The target is a DUF1798 family protein: MTEDEQKKLHLQTNKLKELNNEAYGYFKLYSEGEKAADFIETVKPFADQVKEELDEWKPLALEWIKWKKPPYLHPEQIDQMAENFEILSVTCFQKDTKRKKLTERYKSIEYTLSLILQP

The starting nanobody, numbered sequentially along its chain: DVQLVESGGGLVQPGGSLRLSCAASESILDIWYLAWYRQGPGEQRELVAVIFRFGIIFYADSVKGRFTISRDNAKNMVYLLMSNLRPEDTAVYYCNRDEDDPWGQGTQVTVSS

Computed backbone of the complex, before any changes:
């Protein structure tokens, strides 16, 4: 894995970390407010952004695991984290989302991303 | 390239029901979301309902409680069950994956007494 590819992976992983924090912020905003999130103006742009960033990131993350062979991070965890994040990117806007379940998804995503960012 | 073909429109009286169908040329299993839109005479196209691949649904406020979107992954179909139809639901109805994708011909729904 080239040095440029490693730098790109770290940049993308930090962007995903920012998006995860944004999702948690949306949850706090819409779960306790009376205002519903507009699909076209708010939900779609964010959900699309998360989906696009994950699709670009995932091949590099899987390649990094194959190259580095970290002892506590397996390809299945990458796939699972990506699916959890896709779900989070939409459910963070829904009023009936259980706080505990959403918080567990947020923390799980943060943990997986941190494993890639650690030397 | 997924092609989407709308059908099931027609003339119906107020209070009536129709079921619209959206037939996909390929598997819809991994499509991020599919949506129904409508465009009334002289109006801008507006979102009606959305279904994400993991089953989360959004409705426009004007159709909540009256319309139901669903998907059948085995048949590569998306449906819009419209109940308690009103004259203001009169429009050409379209299904699409993305507003930037080409629009199909749509299916006309006319609600008139």

Every structure and outcome here is a computed prediction, not a laboratory measurement.

## Step 1: Y33T, F52R, I56L

Problem: Do the binder edits Y33T, F52R and I56L improve predicted affinity?

Solution: No, predicted affinity is far poorer. Originally, Y33 and F52 both lean on target F39, while F52 and I56 meet target V90. The variant cannot be placed reliably, perhaps because it removes two rings and brings charge to a greasy patch. The starting nanobody remains the working design.

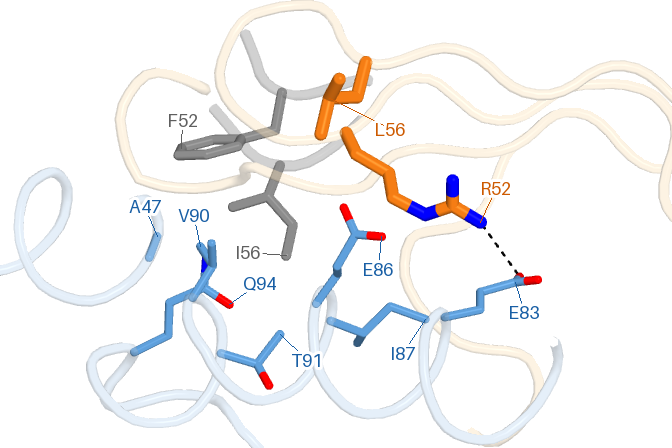
F52R and I56L near target A47, V90 and T91, with old side chains gray, new ones orange and target residues blue. Each close-up shows one of several predicted models, with close polar atoms joined by dashes; the text counts only contacts that most of the models share.

## Step 2: D30N, W32F, F58I

Problem: What happens to binding with D30N, W32F and F58I?

Solution: It is predicted to rise, and all three edits enter the working design. F32 keeps tryptophan's contacts with target A47, K51 and E86 but loses its hydrogen bond to target D48. Binder Y33 now bonds to that aspartate, possibly helped by having a smaller neighbor. I58 retains target F39 while releasing V43 and V90, and binder position 30 makes no lasting contact either way. No single edit can claim the gain.

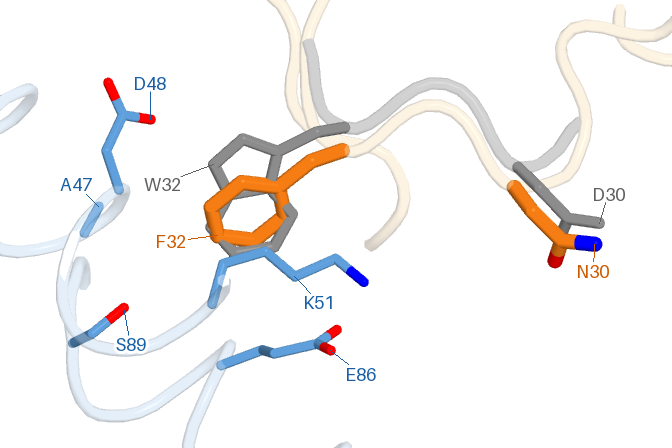
W32F and D30N, with target A47, D48, K51 and E86.

## Step 3: Y33H, F52W

Problem: Would Y33H and F52W make a stronger or weaker binder?

Solution: Far weaker, by prediction. H33 preserves the hydrogen bond to target D48, and W52 adds target V43, but binder H33 and I58 both lose target F39. Uncovering that ring may cost more than the new contact repays.

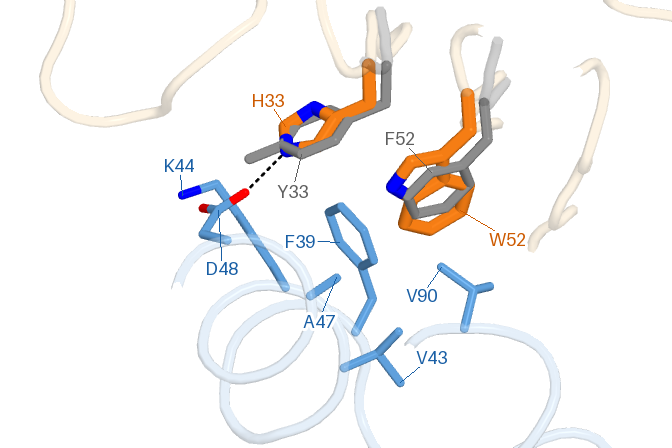
F52W and Y33H beside target F39, V43, K44 and D48.

## Step 4: Y33H, V50K

Problem: Is there reason to worry about Y33H with V50K?

Solution: Yes, binding is predicted to worsen sharply. Y33 and V50 both touch target F39 in the working design, and the variant has no dependable pose. Lysine's charge is plausibly a poor neighbor for this hydrophobic spot.

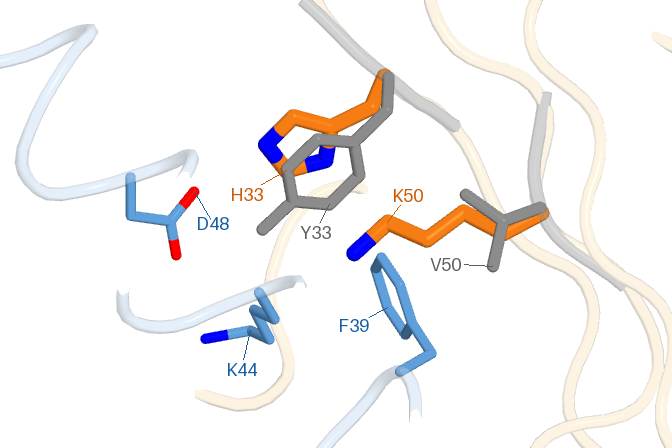
Y33H and V50K laid onto the working design's pose, near target F39, K44 and D48.

## Step 5: F32V, F54I

Problem: Do F32V and F54I give better affinity than the working design has?

Solution: No, computed affinity is much poorer. V32 keeps target K51 but no longer reaches A47 or E86. I54 holds target E86 and I87 and also rests against V90, so the visible loss is at binder position 32, though either missing ring could matter.

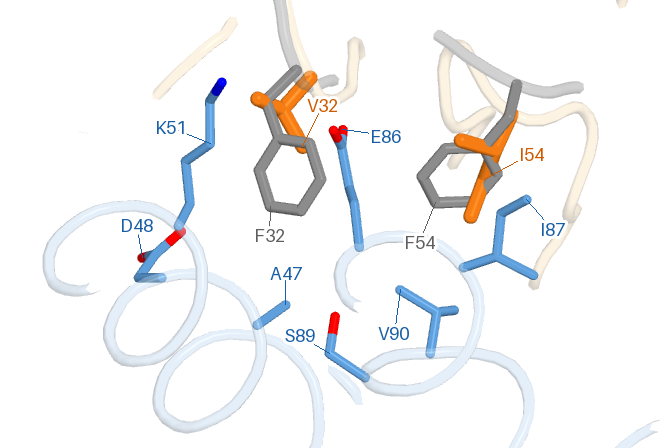
F54I and F32V among target A47, K51, E86, I87 and V90.

## Step 6: F52L, F54W

Problem: How does binding respond to F52L and F54W?

Solution: It is expected to fall steeply. F52 spans target F39 and V90, while F54 lies against target E86 and I87. Shrinking one and enlarging the other may spoil the fit, but the variant's placement is too uncertain to tell.

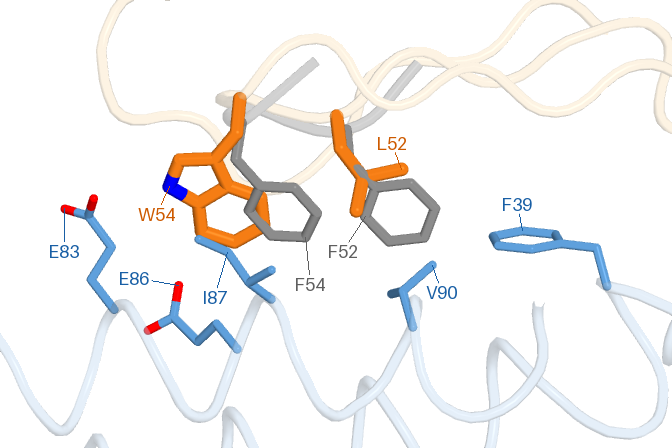
F54W and F52L with target F39, E86, I87 and V90.

## Step 7: Y33P, F54W

Problem: With Y33P and F54W, would you expect a stronger or weaker binder?

Solution: The prediction is much weaker. No trustworthy pose emerges. Proline cannot supply Y33's hydrogen bond to target D48 and may distort the loop, while tryptophan might crowd target E86 and I87.

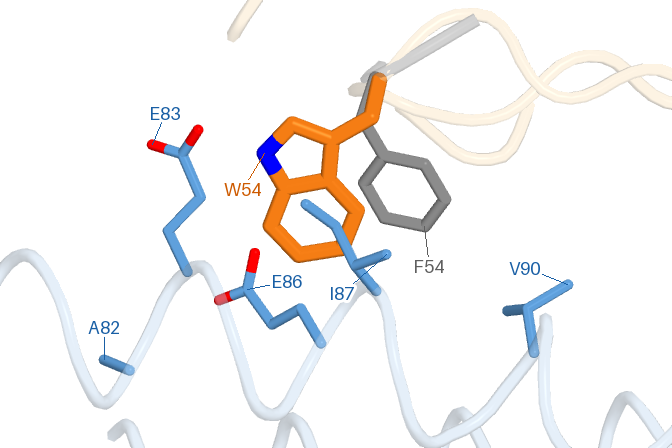
F54W overlaid on the working design's pose, near target E83, E86 and I87.

## Step 8: F32S, I58N

Problem: Should F32S and I58N concern us?

Solution: Yes, modelled binding deteriorates badly. Small polar groups replace the hydrophobic side chains that meet target A47, K51, E86 and F39. Lost packing is a reasonable guess, with no reliable pose to confirm it.

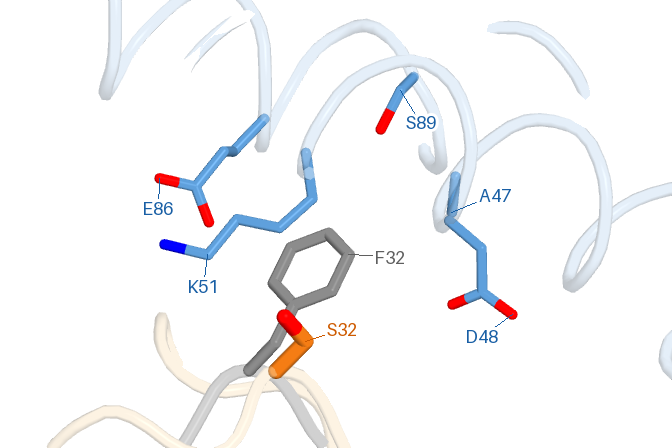
F32S near target A47, K51 and E86.

## Step 9: F32W, F54I, I58T

Problem: Does combining F32W, F54I and I58T raise affinity?

Solution: No, predicted affinity is far lower. W32 and I54 keep the main contacts of the residues they replace, but T58 only grazes target F39. Binder Y33 also loses its hydrogen bond to target D48, consistent with the idea that a neighboring tryptophan gets in its way.

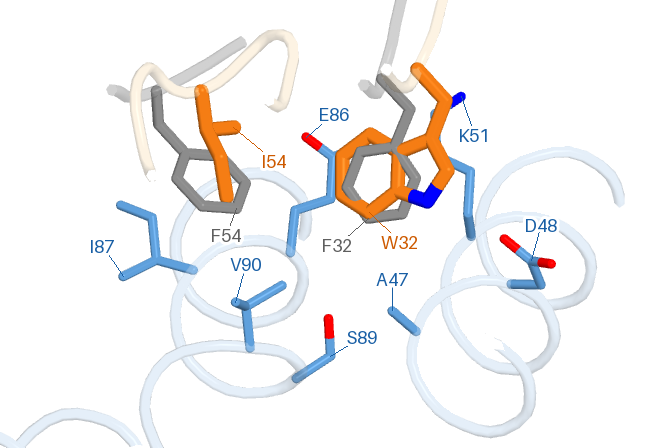
F32W and F54I with target D48, K51, E86 and I87.

## Step 10: F32L, D98E

Problem: What do F32L and D98E do to binding?

Solution: Predicted binding drops a long way. L32 keeps target A47 and K51 but loses E86. Like the aspartate before it, E98 forms a salt bridge with target K44 while sitting near the negative target D48. These modest changes do not fully explain so large a drop.

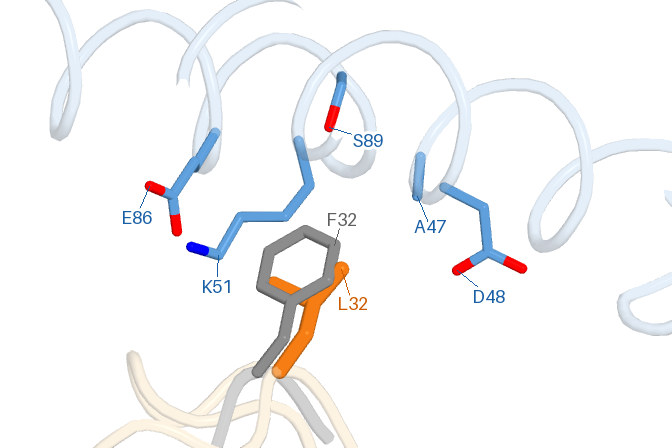
F32L beside target A47, K51 and E86.

## Step 11: F32M, D98Q

Problem: Is the binder stronger or weaker with F32M and D98Q?

Solution: Weaker in the prediction, though less drastically than in step 10. M32 loses target A47 but still reaches K51 and E86, perhaps thanks to its flexible chain. Neutral Q98 gives up the salt bridge to target K44, and binder E99 leaves target I40.

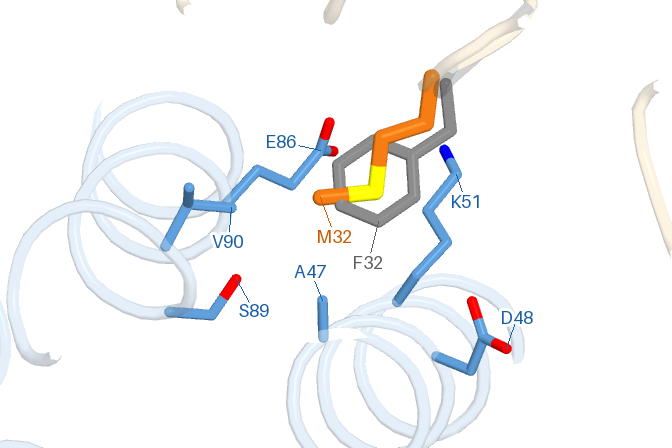
F32M with target A47, K51 and E86.

## Step 12: I57T, D100N

Problem: Need we worry about I57T and D100N?

Solution: No, they are predicted to enhance binding, and both join the working design. Binder position 57 only brushes target Q94 before and after, position 100 has no consistent partner, and binder E99 loses target I40. The contacts do not explain the gain.

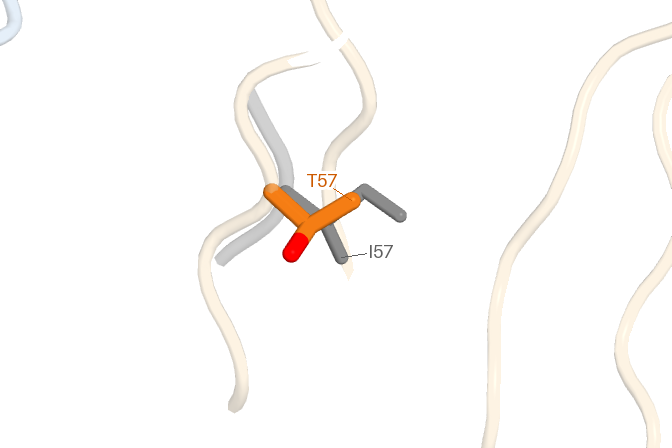
I57T, with no target residue close enough to draw.

## Step 13: F32I, F52Y, D98S

Problem: Do F32I, F52Y and D98S improve on the new working design's affinity?

Solution: No, computed affinity is far poorer. Y52 still meets target F39 and V90, but I32 retains only target K51 and S98 abandons the salt bridge. Binder Y33 loses target D48, and binder R53 ends up near target K51, another positive charge.

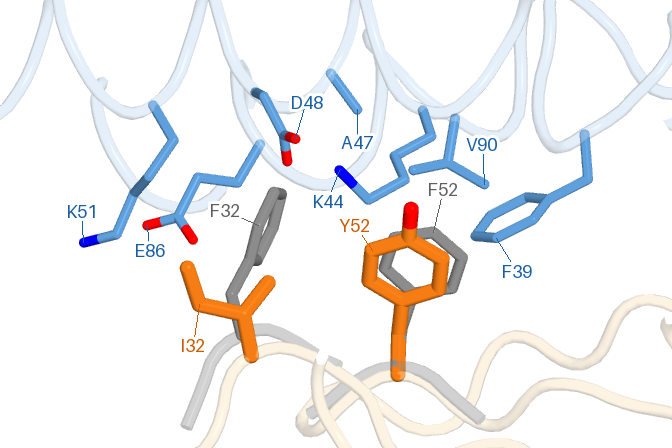
F52Y and F32I among target F39, A47, K51 and V90.

## Step 14: Y33V, I56L, T57W

Problem: Where does binding go with Y33V, I56L and T57W?

Solution: Sharply down, according to the prediction. Short V33 only skims target F39, K44 and D48, with no hydroxyl for the hydrogen bond. L56 keeps target V90 but loses T91, and W57, despite its bulk, still hardly reaches target Q94. Binder R53 again approaches target K51.

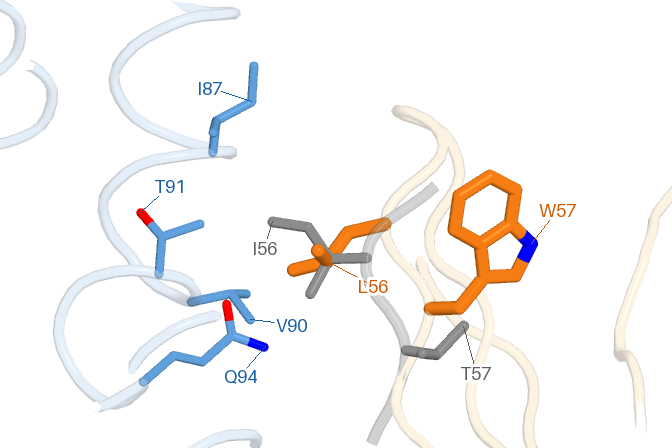
I56L and T57W near target V90, T91 and Q94.

## Step 15: F32I, D98R

Problem: Would F32I and D98R strengthen or weaken the binder?

Solution: They are predicted to weaken it greatly. I32 makes only glancing contact where phenylalanine lay against target A47, K51 and E86. Reversing the charge at binder position 98 removes the salt bridge to target K44, and arginine finds no stable partner, even with target D48 nearby.

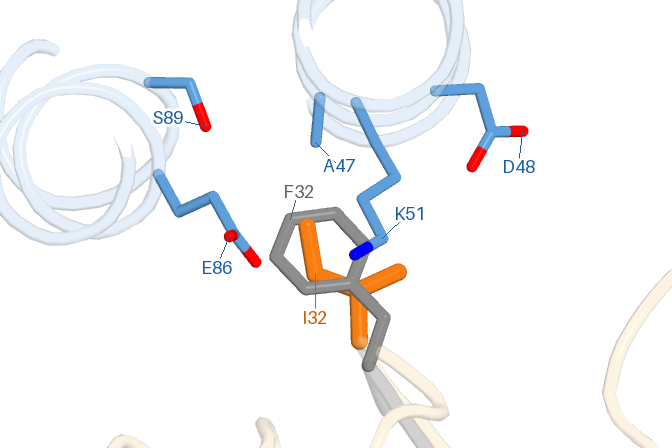
F32I with target A47, D48, K51 and E86.

## Step 16: Y33F, T57V, I58V

Problem: Are Y33F, T57V and I58V cause for concern?

Solution: Yes, predicted binding is far worse. F33 still touches target F39 and K44 but lacks the hydroxyl that bonds to target D48, and V58 scarcely reaches target F39. Binder F54 trades target V90 for E83. Other gains, including a backbone hydrogen bond between V57 and target Q94, apparently fail to compensate.

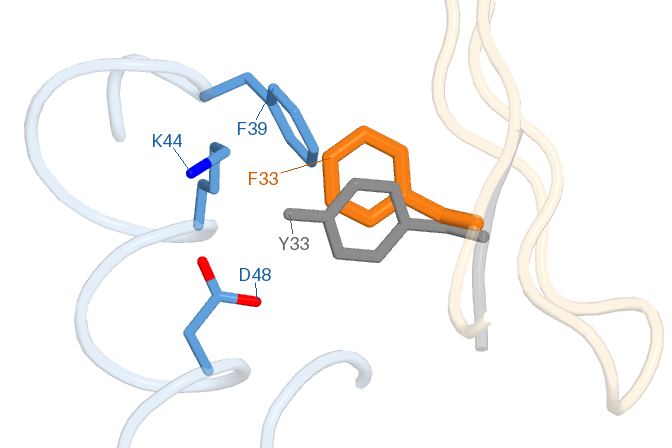
Y33F beside target F39, K44 and D48.

## Step 17: F32T, I58H, D98G

Problem: What becomes of binding with F32T, I58H and D98G?

Solution: It is computed to fall heavily. The edits remove a ring beside target A47, a hydrophobic partner for target F39 and the charge paired with target K44. Together, those losses may explain why no convincing pose appears.

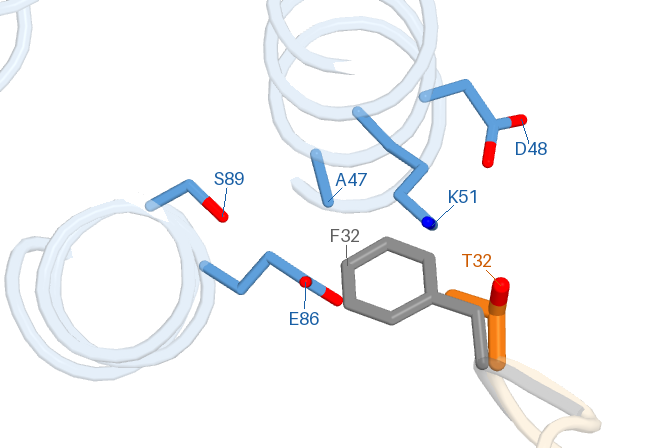
F32T near target A47, K51 and E86.

## What the predictions favor

The best design comes from step 12. It carries D30N, W32F, I57T, F58I and D100N, and is predicted to bind far better than the start, with a confidently modelled interface.

Its sequence: DVQLVESGGGLVQPGGSLRLSCAASESILNIFYLAWYRQGPGEQRELVAVIFRFGITIYADSVKGRFTISRDNAKNMVYLLMSNLRPEDTAVYYCNRDENDPWGQGTQVTVSS

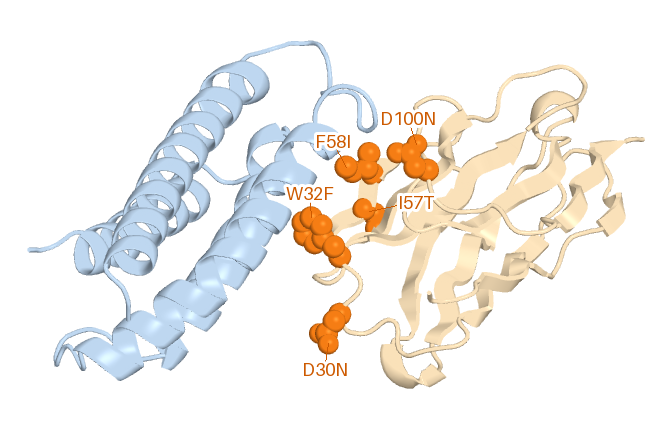
The final complex, with the target pale blue, the binder pale orange and side chains that differ from the start as orange spheres.

Because edits always came in groups, preferences at single positions are inferences. The predictions favor hydrophobic cover for target F39, supplied by binder Y33, L47, V50, F52 and I58. Binder F52, F54 and I56 extend that cover across target I87, V90 and T91.

Binder position 32 seems best served by phenylalanine, which spans target A47, K51 and E86, and position 33 by tyrosine, which combines a packing ring with a hydrogen bond to target D48. Two salt bridges complete the interface: binder R53 to target E86, and binder D98 to target K44. Neutral polar side chains are accepted at binder positions 30, 57 and 100, which make little or no contact.

The predictions argue against replacing the binder's rings at 32, 33, 52 and 54, even with other aromatics, against putting charged or small polar residues beside target F39, and against giving up the binder's aspartate at 98.